# Side-chain swaps in an antibody Fv against CyaY

The target is the bacterial iron donor protein CyaY: MPRGDFADDNAFRQQVATDLRSLLDQLDEVDADELDPMLTPGTLTIRFESGATYVLSQQTPTHELWLSAELQAWHFVHEDGAWVERDTGEPMTELLGTLISKRLGEPVHLQL

The starting Fv, numbered sequentially along each chain: VH: DVQLQESGPSLVKPSQTLSLTCSVTGDSVSNRYWSWIRKFPGNRLEYMGYVRRDGSTDYNPSLKSRISITRDTSKNQYYLDLNSVTTEDTATYYCANKKGRYWGQGTLVTVSA VL: DIVLTQSPATLSVTPGNSVSLSCRASQSIWLNLHWYQQKSHESPRLLIKYASRLMSGIPSRFRGRGRGTRFRLSINSVETEDFGMYFCQQRFGRHRTFGGGTKLEIK

Predicted structure:
């Protein structure tokens, strides 16, 4: 059984679809031309005009979201109603918001 | 409230440079990415390109050899220069922010001998 | 380049009736399709982002749907202020392209 809140893969996919769409909408409302988010099934891609790209993608076998950003990777599990990094417990929205804020030079706050 | 207004000649001769100005009010031209779009007779729209906050540009490849988008922060304006025009460049030209929320009213430019 | 094909080219409708406009992409663009309206003598106005997200101030009679290569814009109970041109635009590729437009006109 995969770790986290989901009883099956369909519940996981539904939550991911909802949460990635919410993040897309929040990022699109950020008034920063540098930021160019786009959504494909199970994947939120955040393109920056500088050439950098962040990829947040679903991993159905493990019920995880994986973030590739800044030559690093993070793996999130959904526990107690929130996406948290599987080893440190850091909230995904805080980690992602911090990374984007640093690139833009202005605060970006995300919440799910 | 951000407002954009195009200005420039309505008639340009073939082989000349088409030059337009977009005047921006309600925001600094240095704070956003600014674009030019044109609408041909027959209602086809073409995205021409934009200028970034640092002054760098990204142009439609079909126009790259002829187009220049620049800005003047002291006048709060940005500009389109399209070189070597032909009658096929006859269109209504729009300025807009890159995100497409704010648009000018458009200005018709006719290229004719 | 990603080519967007809009159909029909012209759609005549009596106010009060509902319509549906089509946009087809030459390759999958998933949800990265946006809709503009341009009324006569006006600049284009962004109606819908990401296939289905209405912009603030757009009436709820407008509805976007679709994903991948096939998208539709629906107008439930067309009003007289809705007549004009409708364009789809993709922002999936590096260079933005527009569809050829659909003219919505009074029958």
């Amino acid at each position: 059984m995969p770790r986290g809140d989901f009883a099956d893969d369909n519940a996981f996919r539904q939550q991911v679809a909802t949460d990635l769409r919410s993040l897309l909408d929040q990022l699109d409302e950020v008034d920063a031309d540098e930021l160019d988010p786009m959504l494909t099934p199970g994947t939120l891609t955040i393109r920056f005009e500088s050439g950098a790209t962040y990829v947040l993608s679903q991993q159905t076998p493990t019920h995880e979201l994986w973030l590739s950003a800044e030559l690093q990777a993070w793996h999130f599990v959904h526990e107690d109603g929130a996406w948290v990094e599987r080893d440190t417990g850091e909230p995904m929205t805080e980690l992602l918001g911090t990374l984007i804020s640093k690139r833009l030079g202005e605060p970006v706050h995300l919440q799910l | 409230d951000v407002q954009l207004q195009e200005s420039g000649p309505s008639l340009v001769k073939p082989s000349q440079t088409l030059s337009l100005t977009c005047s921006v009010t309600g925001d600094s031209v240095s704070n956003r990415y600014w674009s030019w779009i044109r609408k041909f007779p027959g209602n086809r729209l073409e995205y021409m390109g934009y200028v970034r906050r640092d002054g760098s540009t990204d142009y439609n490849p079909s126009l790259k050899s002829r187009i220049s988008i620049t800005r003047d922060t002291s006048k709060n304006q940005y500009y389109l220069d399209l070189n070597s025009v032909t009658t096929e460049d006859t269109a209504t030209y729009y300025c807009a922010n890159k995100k497409g929320r704010y648009w000018g009213q458009g200005t018709l430019v006719t290229v004719s001998a | 380049d990603i080519v967007l094909t809009q159909s029909p080219a012209t759609l005549s409708v009596t106010p009060g009736n509902s319509v549906s406009l089509s946009c087809r992409a030459s390759q999958s663009i998933w949800l990265n399709l946006h809709w503009y309206q341009q009324k006569s003598h006006e600049s284009p106005r962004l109606l819908i982002k990401y296939a289905s997200r209405l912009m603030s101030g757009i009436p709820s009679r407008f509805r976007g749907r679709g994903r991948g290569t096939r998208f539709r814009l629906s107008i439930n109970s067309v009003e007289t202020e809705d007549f004009g041109m409708y364009f789809c635009q993709q922002r999936f590729g590096r260079h933005r392209t527009f569809g050829g437009g659909t003219k919505l006109e009074i029958k």

Every structure and binding effect described here is a computational prediction, not a measurement.

## Trial 1

Q: Does heavy-chain R53→K / light-chain R91→A / light-chain R94→L leave predicted binding unchanged?

A: No, it goes up, and this becomes the working design. Position 53 (CDR-H2) and position 94 (CDR-L3) make no steady contact before or after, while 91 loses a backbone hydrogen bond to target R47. Heavy-chain K99 shifts its hydrogen bonding from the backbone of target V30 to A32 and L35, and light-chain N32 gains a bond to target L39's backbone. The benefit may be indirect, and no single swap can take credit.

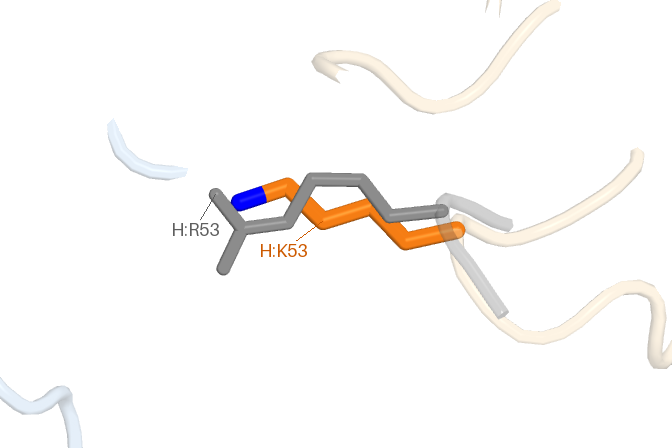
Heavy-chain R53→K, with the old side chain gray and the new one orange; target residues, blue in these close-ups, are too distant to draw. Dashes in these pictures mark polar contacts in a single prediction; some don't hold up in repeat predictions, and the text doesn't count them.

## Trial 2

Q: Would I regret ordering heavy-chain K98→R / light-chain W30→F?

A: No, predicted binding improves greatly, and both swaps join the working design. In CDR-H3, R98 trades lysine's salt bridge with target E49 for one with D36 and packs against D33 and E49. Arginine's broad, charged tip plausibly suits this acidic patch. Nearby, heavy-chain N97 gains a hydrogen bond to target D33. In CDR-L1, the smaller F30 ring covers target L39, T40 and P41 just as tryptophan does.

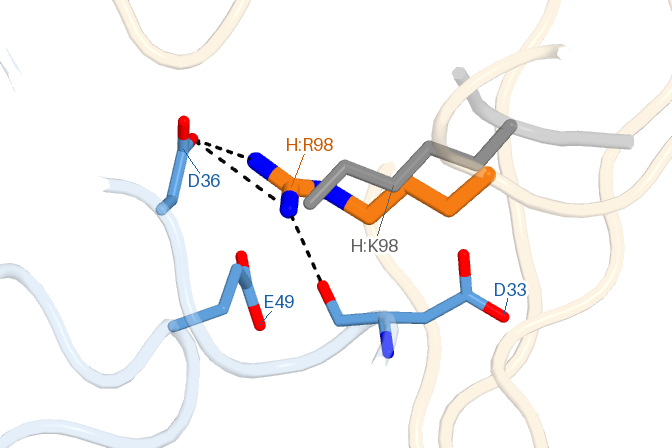
Heavy-chain K98→R with target D33, D36 and E49.

## Trial 3

Q: Would heavy-chain K53→N / light-chain F30→M be worth keeping?

A: No, predicted binding declines sharply. In the working design, K53 now forms a salt bridge with target E34, and F30 rests on target L39, T40 and P41. Asparagine lacks the charge and methionine the flat ring. Either loss could matter, but the variant cannot be placed reliably on the target, so its contacts are unknown.

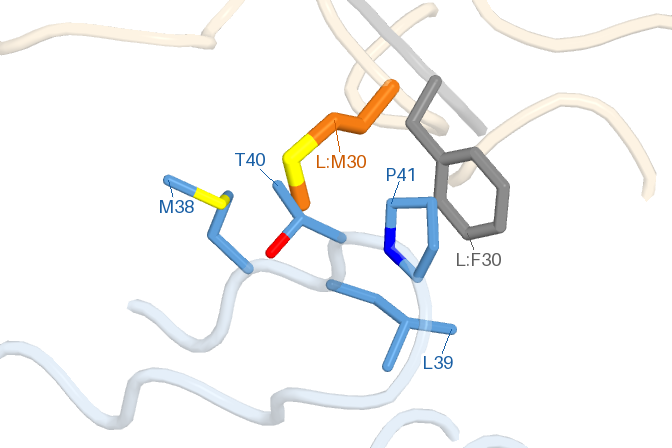
Light-chain F30→M, laid onto the earlier design's pose, with target M38, L39, T40 and P41.

## Trial 4

Q: With heavy-chain Y33→R / light-chain S52→M / light-chain L94→I, would binding suffer?

A: Yes, it is predicted to suffer badly. In CDR-H1, R33 gains a salt bridge with target E49 but loses tyrosine's packing on D33 and E34. Heavy-chain Y50 and R52 meanwhile lose their bonds to target E49, so the arginine may simply displace existing partners. I94 also loses leucine's packing on target D36 and R47, while light-chain 52 only grazes target R21 either way.

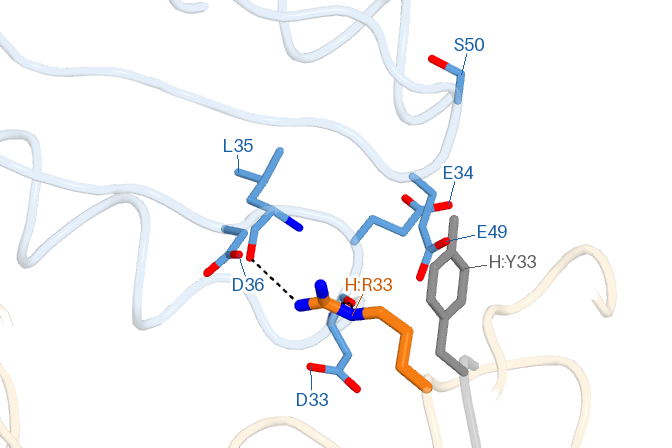
Heavy-chain Y33→R with target D33, E34, L35 and E49.

## Trial 5

Q: Does heavy-chain Y50→F / light-chain F92→D / light-chain R96→M make the binder stick better?

A: No, predicted binding is worse. Without its hydroxyl, position 50 in CDR-H2 loses contact with target E49. In CDR-L3, D92 gives up phenylalanine's packing on target M38 and the backbone bond to R47, and neutral M96 cannot keep the salt bridge with target D36. Adding negative charge while removing positive charge probably suits this acidic surface poorly.

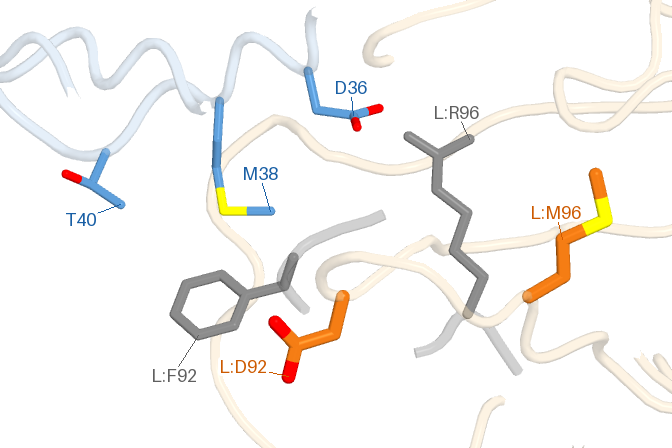
Light-chain F92→D / R96→M with target D36, M38 and T40.

## Trial 6

Q: Is predicted binding unchanged by heavy-chain Y50→V / light-chain R96→T?

A: No, it falls steeply. The short replacements lose tyrosine's hydrogen bond and packing with target E49 and arginine's salt bridge with target D36. Heavy-chain K99 also loses its salt bridge with target D28. Positions 50 and 96 change together in trial 5 too, so their effects cannot be separated.

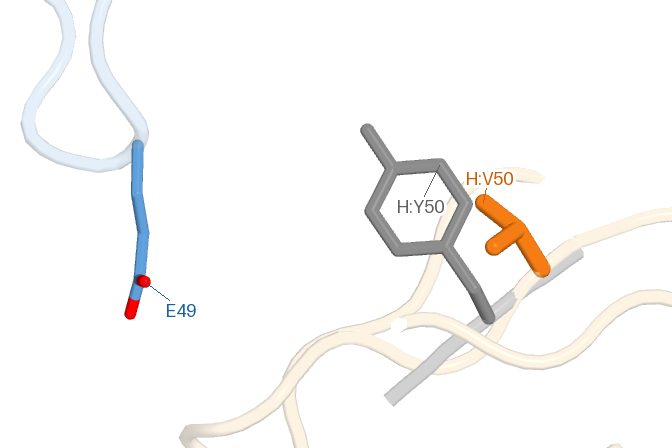
Heavy-chain Y50→V with target E49.

## Trial 7

Q: Is heavy-chain Y33→L / R52→N an order I'd regret?

A: No, predicted binding improves, and the working design takes both swaps. L33 keeps the backbone bond to target D33 and the packing on D33 and E34. N52 still packs on target E49, though the salt bridge is gone. Heavy-chain R32 gains a salt bridge with target D33, heavy-chain K53 gains a backbone bond to target E49, and heavy-chain D58 no longer sits near that like charge. Smaller side chains may let the loops settle better.

Heavy-chain Y50 loses its contacts with target E49 here too, which hints that light-chain R96 may be the costlier loss in trials 5 and 6.

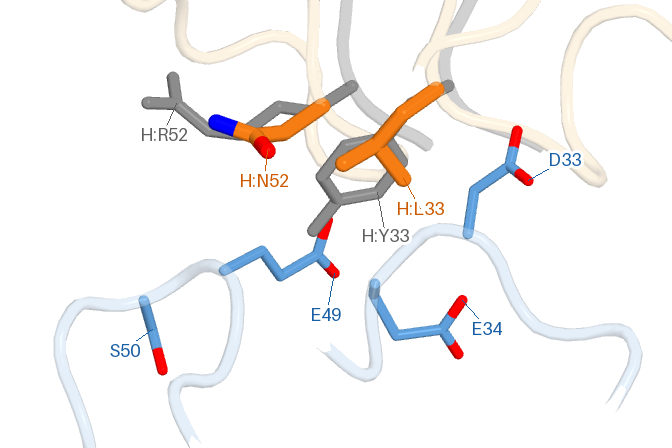
Heavy-chain Y33→L / R52→N with target D33, E34 and E49.

## Trial 8

Q: If heavy-chain N97→M / light-chain N32→I were adopted, would they be worth keeping?

A: No, predicted binding drops heavily. N97 in CDR-H3 hydrogen-bonds to target D33, while N32 in CDR-L1 packs on target M38 and bonds to L39's backbone. Neither hydrophobic replacement offers an amide for such bonds. That is a plausible cause, though no dependable model of the complex emerges.

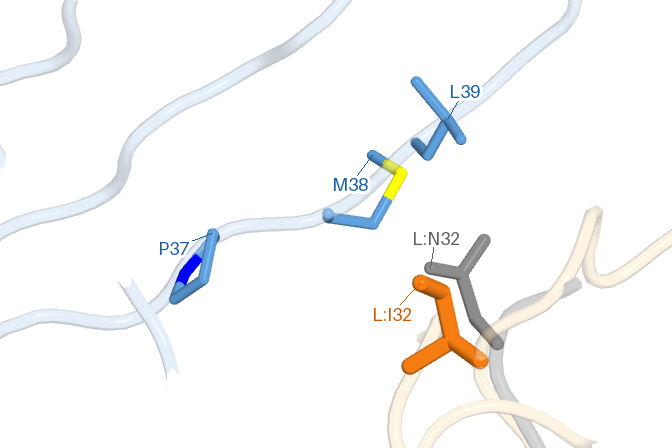
Light-chain N32→I, laid onto the earlier design's pose, with target P37, M38 and L39.

## Trial 9

Q: Would binding suffer under heavy-chain N97→G / K99→P?

A: Yes, severely, according to the prediction. Both CDR-H3 residues touch target D33, and K99 also bonds to the backbone of target A32 and L35. Glycine removes a side chain, while proline removes a charged hydrogen-bond donor and constrains the backbone. The grip on this target loop is probably lost, but the variant's placement is uncertain.

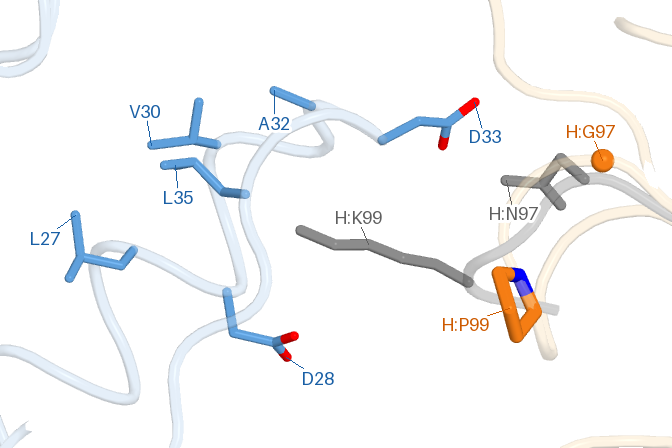
Heavy-chain N97→G / K99→P with target A32, D33 and L35.

## Trial 10

Q: Does heavy-chain L33→R / light-chain Y50→K help the binder hold the target?

A: No, predicted binding is far worse, and the binding geometry is unresolved. L33 normally packs on target D33 and E34. Y50, in CDR-L2, lies against target helix residues L24 and D28 and bonds to the backbone of P37. Lysine lacks its ring and hydroxyl. As in trial 4, extra positive charge seems a poor substitute for fit.

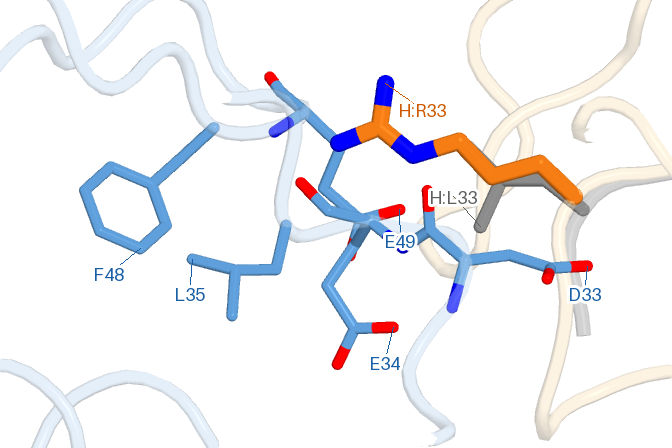
Heavy-chain L33→R, laid onto the earlier design's pose, with target D33, E34 and E49.

## Trial 11

Q: Does heavy-chain K99→Y / light-chain S52→G leave predicted binding where it is?

A: No, it goes down a long way. Y99 still packs on target D33 but loses the bonds to the backbone of A32 and L35. Lysine's flexible, positive tip suits backbone carbonyls in a way a rigid ring may not. Light-chain 52 only brushes target R21 before and after, making K99→Y the likelier cause, although glycine could also loosen CDR-L2.

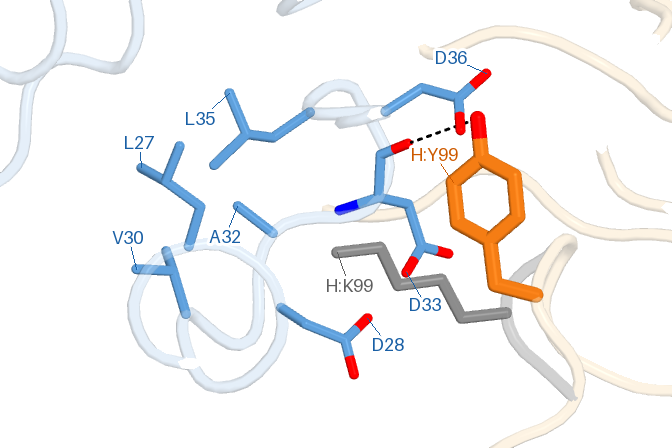
Heavy-chain K99→Y with target A32, D33 and L35.

## Trial 12

Q: Would I regret ordering heavy-chain N97→L / light-chain F30→D / light-chain Y50→T?

A: Probably, since predicted binding gets much worse. Leucine cannot reproduce N97's hydrogen bond to target D33. Aspartate puts a charge where F30 covers target L39, T40 and P41, and threonine is much shorter than the tyrosine lying on target L24 and D28. With no trustworthy structure, blame cannot be divided among them.

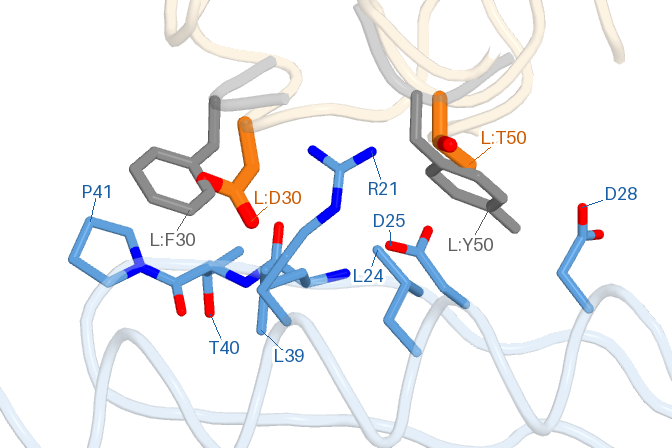
Light-chain F30→D / Y50→T, laid onto the earlier design's pose, with target L24, D28, L39, T40 and P41.

## Trial 13

Q: Is light-chain L31→F / Y50→A worth adopting?

A: No, predicted binding declines steeply, and the Fv finds no convincing position. L31 in CDR-L1 has only glancing contact with target R21 and L39. A ring there evidently does not make up for stripping position 50 of the side chain that covers target L24 and D28, and it may add crowding of its own.

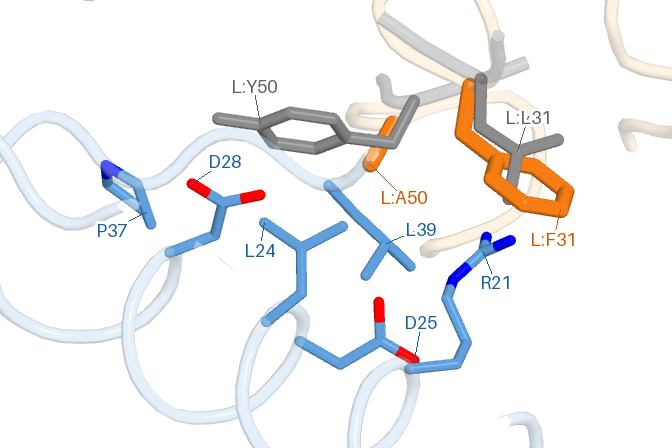
Light-chain L31→F / Y50→A with target R21, L24, D28 and L39.

## Trial 14

Q: If light-chain K49→G / Y50→F were made, would binding suffer?

A: Yes, predicted binding weakens. Framework position 49 loses its packing and salt bridge with target D28. F50 keeps the packing on target L24 and D28 and the backbone bond to R21, but loses the bond to P37. The decline is milder than in the trials with lysine, threonine or alanine at 50, suggesting that the ring matters, although the accompanying swaps differ.

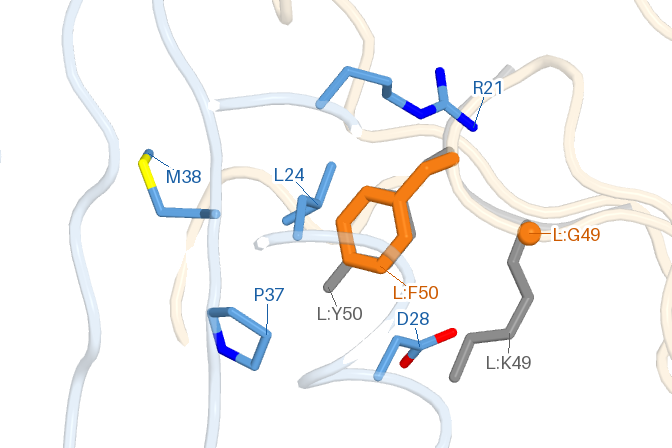
Light-chain K49→G / Y50→F with target R21, L24, D28 and P37.

## Trial 15

Q: Does light-chain F30→Y / N32→Y make the binder stick better?

A: No, predicted binding is much worse. Y30 adds only a hydroxyl to the ring on target L39, T40 and P41, and bulkier tryptophan makes the same contacts earlier. Y32 replaces a small amide fitted against target M38 and L39's backbone. Crowding at 32 is therefore the likelier explanation, but no reliable structure confirms it.

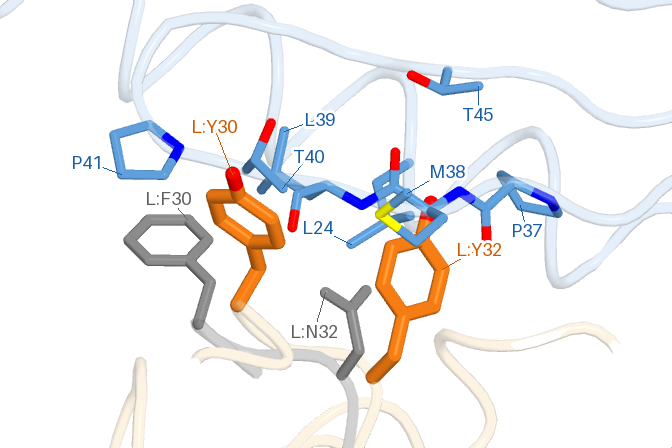
Light-chain F30→Y / N32→Y, laid onto the earlier design's pose, with target M38, L39, T40 and P41.

## The resulting design

The best design comes from trial 7 and carries heavy-chain Y33→L / R52→N / R53→K / K98→R and light-chain W30→F / R91→A / R94→L. It is predicted to bind far better than the start, with a confidently modelled interface.

Its sequence: VH: DVQLQESGPSLVKPSQTLSLTCSVTGDSVSNRLWSWIRKFPGNRLEYMGYVNKDGSTDYNPSLKSRISITRDTSKNQYYLDLNSVTTEDTATYYCANRKGRYWGQGTLVTVSA VL: DIVLTQSPATLSVTPGNSVSLSCRASQSIFLNLHWYQQKSHESPRLLIKYASRLMSGIPSRFRGRGRGTRFRLSINSVETEDFGMYFCQQAFGLHRTFGGGTKLEIK

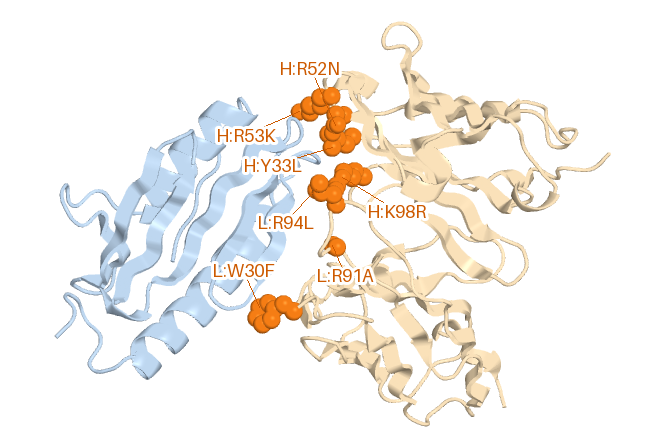
The whole final complex, with the target pale blue, the binder pale orange and side chains that differ from the start as orange spheres.

## What CyaY wants from a binder

The predictions favor well-placed positive charges and hydrogen-bond donors along the target's acidic stretch from D31 to D36. Heavy-chain N97 and K99 hold D33 and the surrounding backbone, while heavy-chain R32, K53, R98 and R101 and light-chain R96 supply salt bridges. At the target helix, light-chain K49 and R53 pair with D28.

They also favor aromatic rings at light-chain 50, against target L24 and D28, and at light-chain 30 and 92, over the target's M38 to P41 segment. Compact side chains fit well: asparagine at light-chain 32, and leucine with asparagine at heavy-chain 33 and 52.

Because swaps come in groups, single-position lessons remain inferences. With that caveat, the predictions argue against arginine at heavy-chain 33, aspartate in place of the rings, shrinking light-chain Y50, and removing the side-chain donors at heavy-chain 97 and 99 or light-chain 32 and 96.